# Substitutions in a nanobody against a Bacteroidota nucleotidyltransferase domain-containing protein

The target is a nucleotidyltransferase domain-containing protein from Bacteroidota.

Target sequence: MNIVETVKKEINKISANNDVILFGSRARGDHKRESDWDFLILLGKDAISKKEKKEIRERLYEIELATDQVISSIIHTKSEWEKRAVTPIYQIIKEQGFRA

Starting nanobody, numbered sequentially along the chain: EVQLLESGGGLVQPGGSLRLSCAASGRTFSDYDVGWFRQAPGKGREFVATIRAFFDSTYYGDSVKGRFTISRDNSKNTAYLQMNSLRAEDTAVYYCAAADPDYSGSSSDDLYAYWGQGTQVTVSS

Backbone model:
């Protein structure tokens, strides 16, 4: 199972206008066997409700169970993410991120 | 926002046990993923354990699997780290951390926005 493709497929089911970006050690290639899969998930909509965030986290959890892997995530709208451009995490992902 | 206060550290003999507590202030403690990290003298900060808010799923660093257990009690706004079979290499300052609800808790300390001041654990005969 390709975890990156599977995550993108599941997010597409929630919102067709999205970006799924792998970051962290898996994107850099210096990961350990048990390292997290770190994803930035951006939705092209005005707001994301608590219910939608929960649904995304539930789908990611199902992938964790199916793959015996750990998935971490940051979930924002595209516009909310751009407001965080001054943060270290934004710069880290800009530098090393892989778009799914 | 949330403020975190660790307690329960101390001196213990090898093979002993300690339970650390992380008391949280703020309304929605149940929405936060909580992690424990530790830092020994001269080393970088090491991931210990995470417990997630929505599924209570837990993840552990390799060096502590089978010996440590993370848990939470949302009615008390408190997370716990039960440390069993302690070894000298567990000596460190232990930090409790919480992830913003937009972030999931993980082994990466970059995803945690709120941190306690730390509690010292010393394992020595």
């Amino acid at each position: 199972m390709n975890i990156v493709e599977t995550v993108k497929k599941e997010i597409n089911k929630i919102s067709a206008n999205n970006d799924v970006i792998l970051f962290g050690s898996r994107a850099r290639g210096d990961h350990k066997r048990e390292s997290d899969w770190d994803f930035l998930i951006l939705l092209g909509k005005d707001a994301i409700s608590k219910k939608e965030k929960k649904e995304i986290r539930e789908r990611l959890y199902e992938i964790e169970l199916a793959t015996d892997q750990v998935i971490s995530s940051i979930i924002h709208t595209k516009s909310e993410w751009e407001k965080r451009a001054v943060t270290p995490i934004y710069q880290i992902i800009k530098e090393q991120g892989f778009r799914a | 926002e949330v403020q975190l206060l660790e307690s329960g550290g101390g001196l213990v003999q090898p093979g002993g046990s300690l339970r650390l507590s992380c008391a949280a202030s703020g309304r929605t403690f149940s929405d936060y993923d909580v992690g424990w990290f530790r830092q020994a003298p001269g080393k970088g900060r090491e991931f210990v354990a995470t417990i997630r808010a929505f599924f209570d799923s837990t993840y552990y660093g390799d060096s502590v699997k089978g010996r440590f257990t993370i848990s939470r009690d949302n009615s008390k706004n408190t997370a716990y780290l039960q440390m069993n079979s302690l070894r000298a290499e567990d000596t460190a300052v232990y930090y409790c951390a919480a992830a913003d609800p937009d972030y999931s808790g993980s082994s990466s300390d970059d995803l945690y926005a709120y941190w306690g001041q730390g509690t010292q654990v010393t394992v020595s005969s």

All structures and binding outcomes here are computed predictions, not measurements.

## S104E

The starting design is the first reference for comparison. S104E replaces a CDR3 serine that hydrogen-bonds to the backbone of target Ser73 through both its own backbone and its hydroxyl. Predicted binding is impaired. The mutant finds no reliable pose, perhaps because glutamate is too long for the site and cannot donate the hydroxyl's bond.

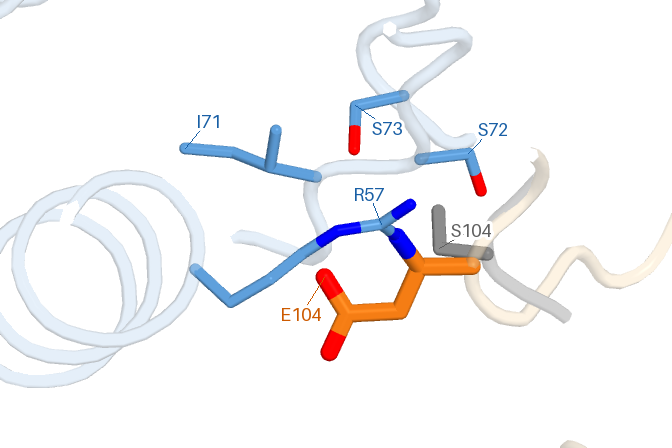
S104E near target Arg57, Ser72 and Ser73, with the old side chain gray, the new one orange and target residues blue. Each close-up shows one of several predicted models, with close polar atoms joined by dashes; the text follows the consensus of the predictions, so the two can differ.

## S104D

S104D puts a shorter acid in place of the same serine. In the model, it appears to weaken binding. Asp104 keeps the backbone pairing with target Ser73 and rests against target Arg57, while binder Phe54 and Ser57 gain contacts. The side-chain bond to the target backbone is gone, however, and its loss probably outweighs those gains.

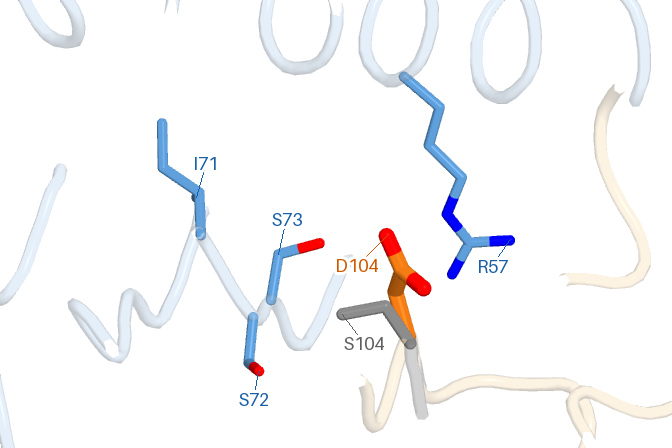
S104D with target Arg57, Ile71, Ser72 and Ser73.

## S108Y

Ser108 in CDR3 only grazes target Asp36. Swap in S108Y and the nanobody is expected to bind more weakly. The ring reaches target Ile89, but binder Ser106 and Ser107 each lose a hydrogen bond to Asp36. Accommodating the bulk seems to disturb the neighboring polar contacts.

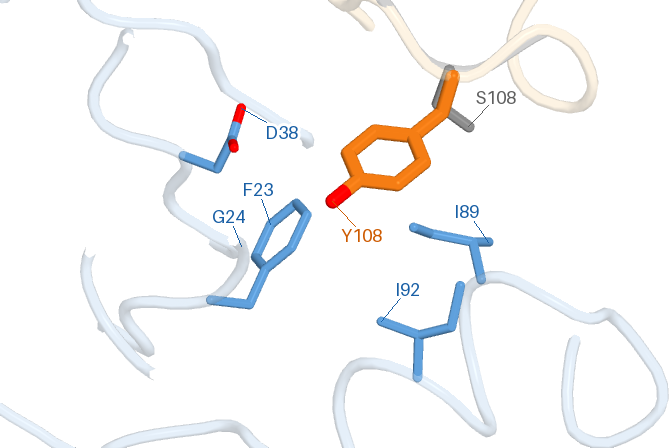
S108Y near target Phe23, Asp38 and Ile89, with the old binder superimposed on the new pose.

## S104L

S104L places a hydrophobic side chain where the serine bonds to target Ser73. The substitution reduces predicted binding, and no dependable pose emerges. Leucine adds bulk and has no hydrogen-bonding group in its side chain, a likely mismatch beside exposed backbone.

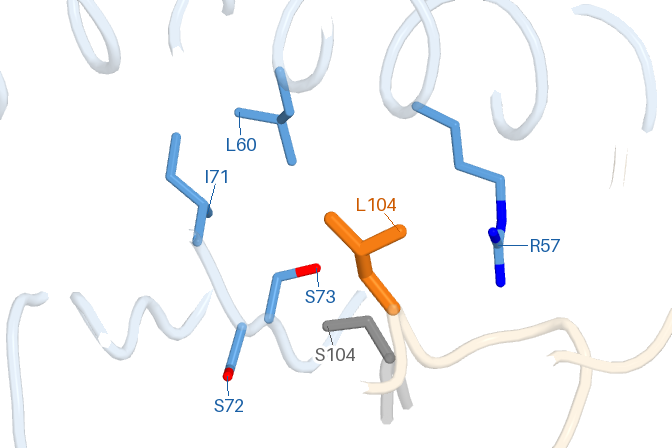
S104L with target Arg57, Leu60 and Ser73.

## S106Q

S106Q lengthens a CDR3 residue that hydrogen-bonds to target Asp36. The mutant's computed binding falls short of the reference. Its placement on the target is uncertain, so the contacts offer no explanation. Glutamine can also donate a hydrogen bond, but may reach too far for this one.

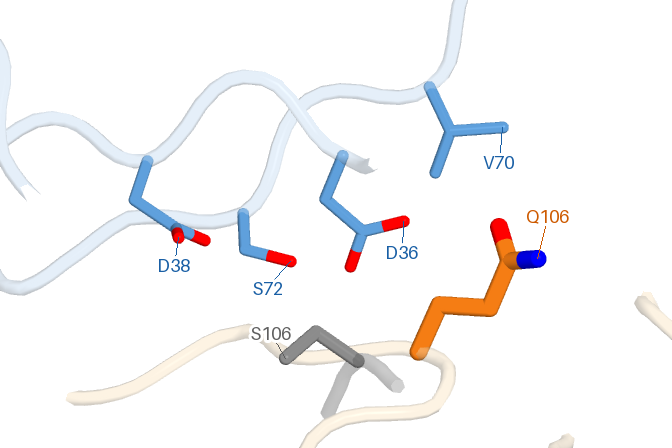
S106Q with target Asp36, Asp38, Val70 and Ser72.

## Y103L

Y103L exchanges the CDR3 tyrosine lying against target Ile74 for a branched aliphatic residue. In terms of predicted binding, the mutant is impaired. It yields no trustworthy pose. Leucine ordinarily pairs well with isoleucine, so hydrophobicity alone does not explain the result.

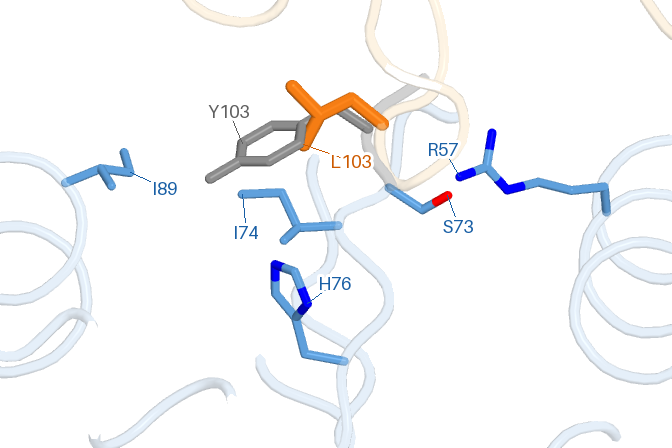
Y103L with target Ile74, His76 and Ile89.

## F55R

F55R replaces a CDR2 phenylalanine that sits against Glu58 and Tyr61 on a target helix. The modeled substitution appears to enhance binding greatly. Arg55 forms a salt bridge with Glu58 and still lies against Tyr61, while binder Ser104 gains a hydrogen bond to target Arg57. Arginine probably suits this spot because it preserves the packing while offering the acid a charged partner. F55R is carried forward, and this mutant becomes the reference.

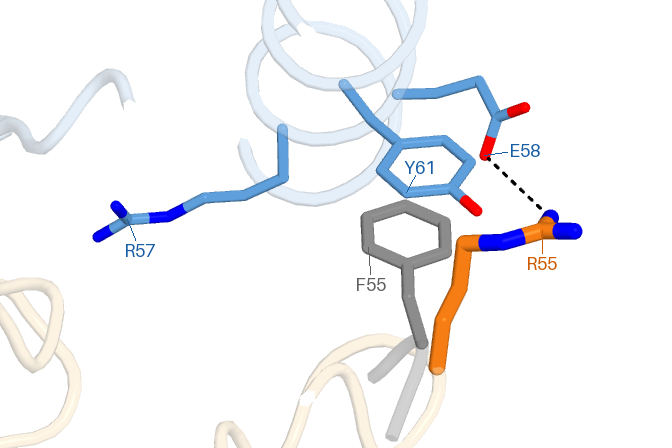
F55R with target Arg57, Glu58 and Tyr61.

## Y103S

Y103S removes the ring that contacts target Ile74. With it, the nanobody is predicted to bind about as well as the reference, which retains tyrosine. Ser103 merely brushes target Arg57, Ser73 and Ile74. The ring thus seems dispensable in this background, and the earlier leucine result may reflect an awkward shape more than lost aromatic contact.

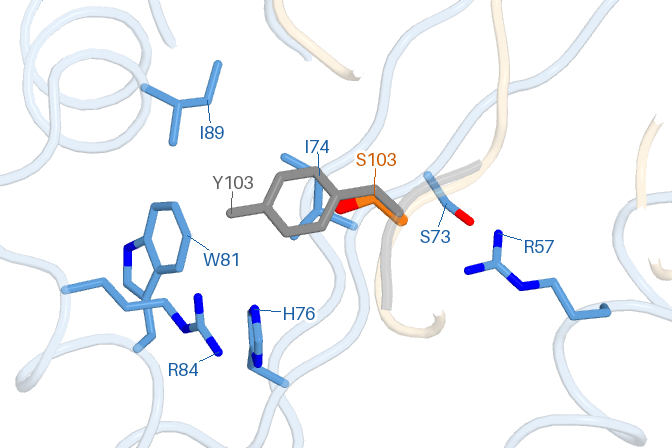
Y103S with target Arg57, Ser73 and Ile74.

## S106R

S106R puts a positive charge where the serine bonds to target Asp36. Its computed effect is to reduce binding. Arg106 makes a salt bridge with Asp36, hydrogen-bonds to target Glu34 and Ser72, and touches target Val70. Meanwhile binder Ser104 loses its hydrogen bonds to target Arg57 and, through its side chain, to the Ser73 backbone. The long residue apparently gains its contacts at the expense of the loop's fit.

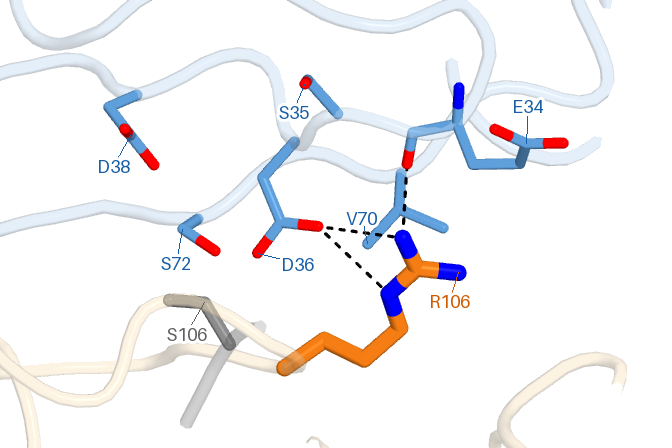
S106R with target Glu34, Asp36, Val70 and Ser72.

## S104R

S104R alters a serine that now hydrogen-bonds to target Arg57 and Ser73 and touches target Ser72. In the prediction, the mutant greatly underperforms the reference. The backbone pairing survives, but the hydroxyl's bonds vanish and Arg104 lies close to the like charge of Arg57. Binder Pro101 also loses its bond to Arg57, although binder Asp102 gains a salt bridge with target Arg84. Repulsion probably compounds the problem shared by all four replacements, the loss of a small hydrogen-bond donor.

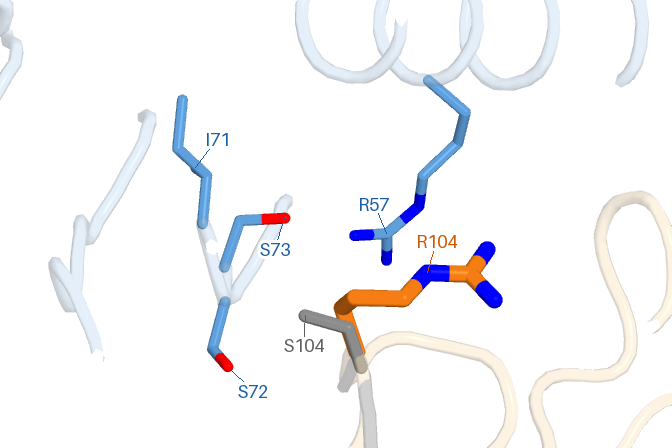
S104R with target Arg57, Ile71, Ser72 and Ser73.

## P101E

P101E replaces a CDR3 proline whose backbone hydrogen-bonds to target Arg57. Predicted binding is essentially unchanged, and the substitution is not adopted. Glu101 only skims target Lys53 and Arg57, while binder Ser106 gains a bond to target Ser72. The acid forms no salt bridge, which may be why nearby positive charges bring no benefit.

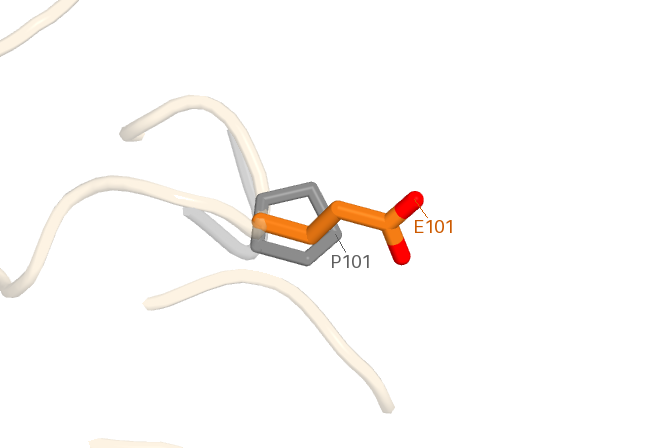
P101E, with no target residue close enough to be drawn.

## S108N

S108N places an amide at the serine that makes only glancing contact with target Asp36. It appears to enhance binding in the model. Asn108 rests against target Asp38 and hydrogen-bonds to it. Asparagine seems long enough to reach this second acid, yet compact enough to spare the neighboring bonds that tyrosine disturbed. The new reference carries both F55R and S108N.

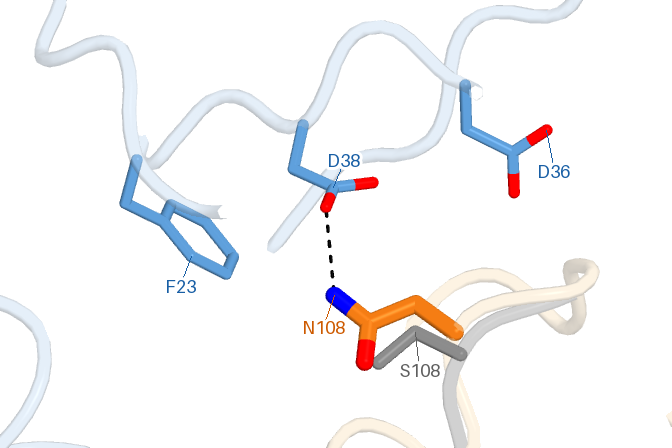
S108N with target Phe23, Asp36 and Asp38.

## R52K

Arg52 in CDR2 forms a salt bridge with target Glu64 and a hydrogen bond to the backbone of target Ile71. With R52K, the nanobody ends up a weaker predicted binder. Lysine keeps the Ile71 bond but loses the salt bridge, and binder Ser104 gives up side-chain bonds to target Ser73 as new backbone bonds form with target Ser72. Arginine's broad guanidinium group can probably span two partners where lysine's single amine cannot.

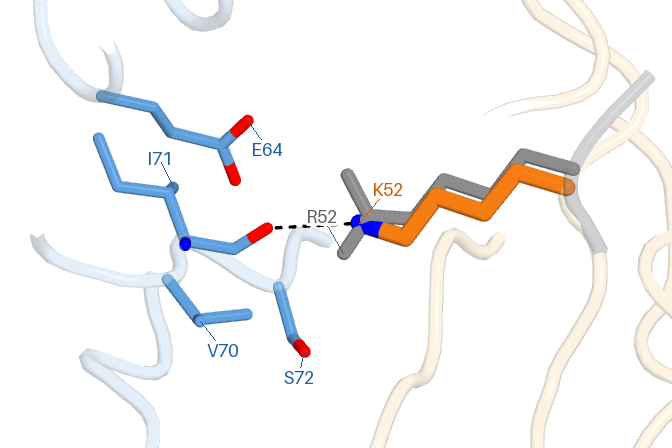
R52K with target Glu64, Val70, Ile71 and Ser72.

## S106Y

S106Y substitutes an aromatic residue for the serine bonded to target Asp36. The result is a drop in predicted binding. Tyr106 lies against Asp36 and target Val70 without the original hydrogen bond, and binder Ser107 loses both its bonds to Asp36. As with glutamine and arginine, the side chain is probably too large for this close-fitting stretch of loop.

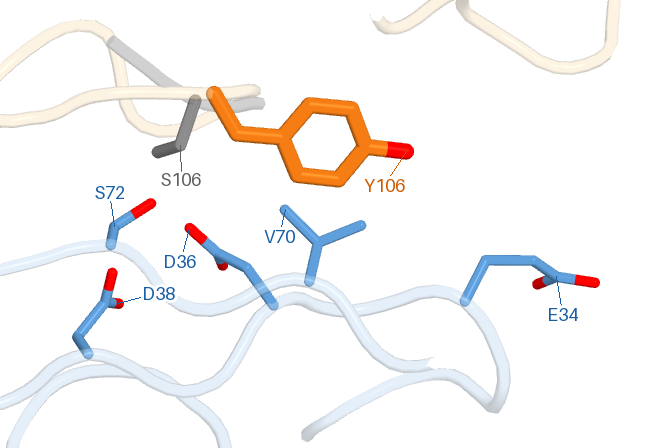
S106Y with target Asp36, Val70 and Ser72.

## S57Y

S57Y enlarges a CDR2 serine that only just meets target Tyr61. The mutant's modeled binding trails that of the reference. The new ring packs against Tyr61, and no loss of contact is evident elsewhere. The contacts therefore leave the decline unexplained.

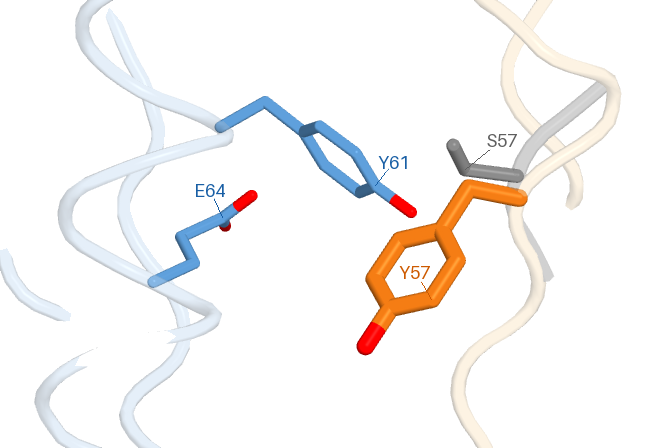
S57Y with target Tyr61 and Glu64.

## L111A

L111A trims a CDR3 leucine that nestles against target Phe23 and Ile74. Predicted binding is severely impaired. Ala111 keeps no steady contact with the target, and the hydrogen bonds from binder Ser106 to target Asp36 and from binder Asn108 to target Asp38 disappear. New contacts elsewhere, including a salt bridge between binder Asp31 and target Lys50, do not compensate. Leucine likely acts as a hydrophobic anchor that also positions the polar part of the loop.

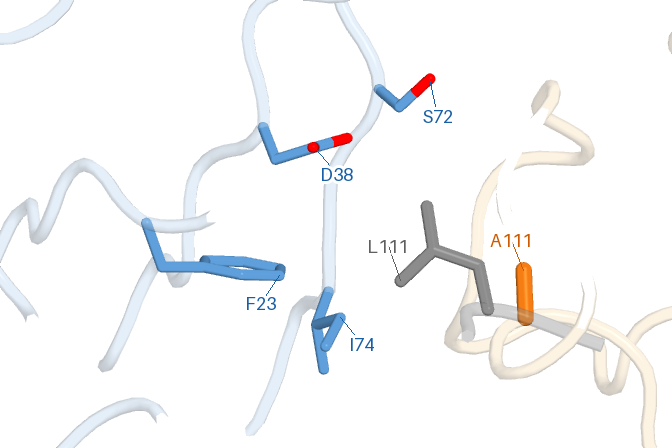
L111A with target Phe23, Asp38 and Ile74.

## The final design

The best design overall carries F55R and S108N. It has a confidently modeled interface and is predicted to bind far better than the starting nanobody.

Final sequence: EVQLLESGGGLVQPGGSLRLSCAASGRTFSDYDVGWFRQAPGKGREFVATIRAFRDSTYYGDSVKGRFTISRDNSKNTAYLQMNSLRAEDTAVYYCAAADPDYSGSSNDDLYAYWGQGTQVTVSS

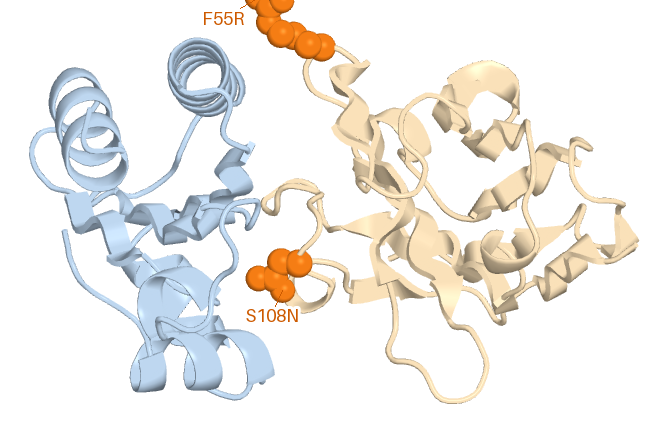
The final complex, with the target pale blue, the binder pale orange and the side chains that differ from the start shown as orange spheres.

## What the target wants from a binder

In CDR2, the predictions favor arginine at positions 52 and 55, facing target Glu64 and Glu58. Both residues pair a salt bridge with a second contact, and charge alone does not suffice at 52. Binder Phe54 and Tyr59 add packing against the target, though neither was varied.

In CDR3, the predictions favor compact polar residues: Ser104 against target Ser73, Ser106 against target Asp36, and Asn108 against target Asp38. Position 111 calls for a hydrophobic side chain large enough to reach target Phe23 and Ile74, as leucine does. Binder Asp102, which bridges to target Lys53 and pairs with the backbone of target Ile75, and binder Ser107, which bonds to target Asp36, also carry the modeled interface but remain untested. Position 101 tolerates glutamate and position 103 tolerates serine, without predicted gain.

The predictions disfavor larger side chains at 104 and 106, especially a positive charge at 104 beside target Arg57. They also disfavor tyrosine at 57 or 108, leucine at 103, and truncation of Leu111. Added contacts tend to help this interface only when the existing hydrogen bonds survive.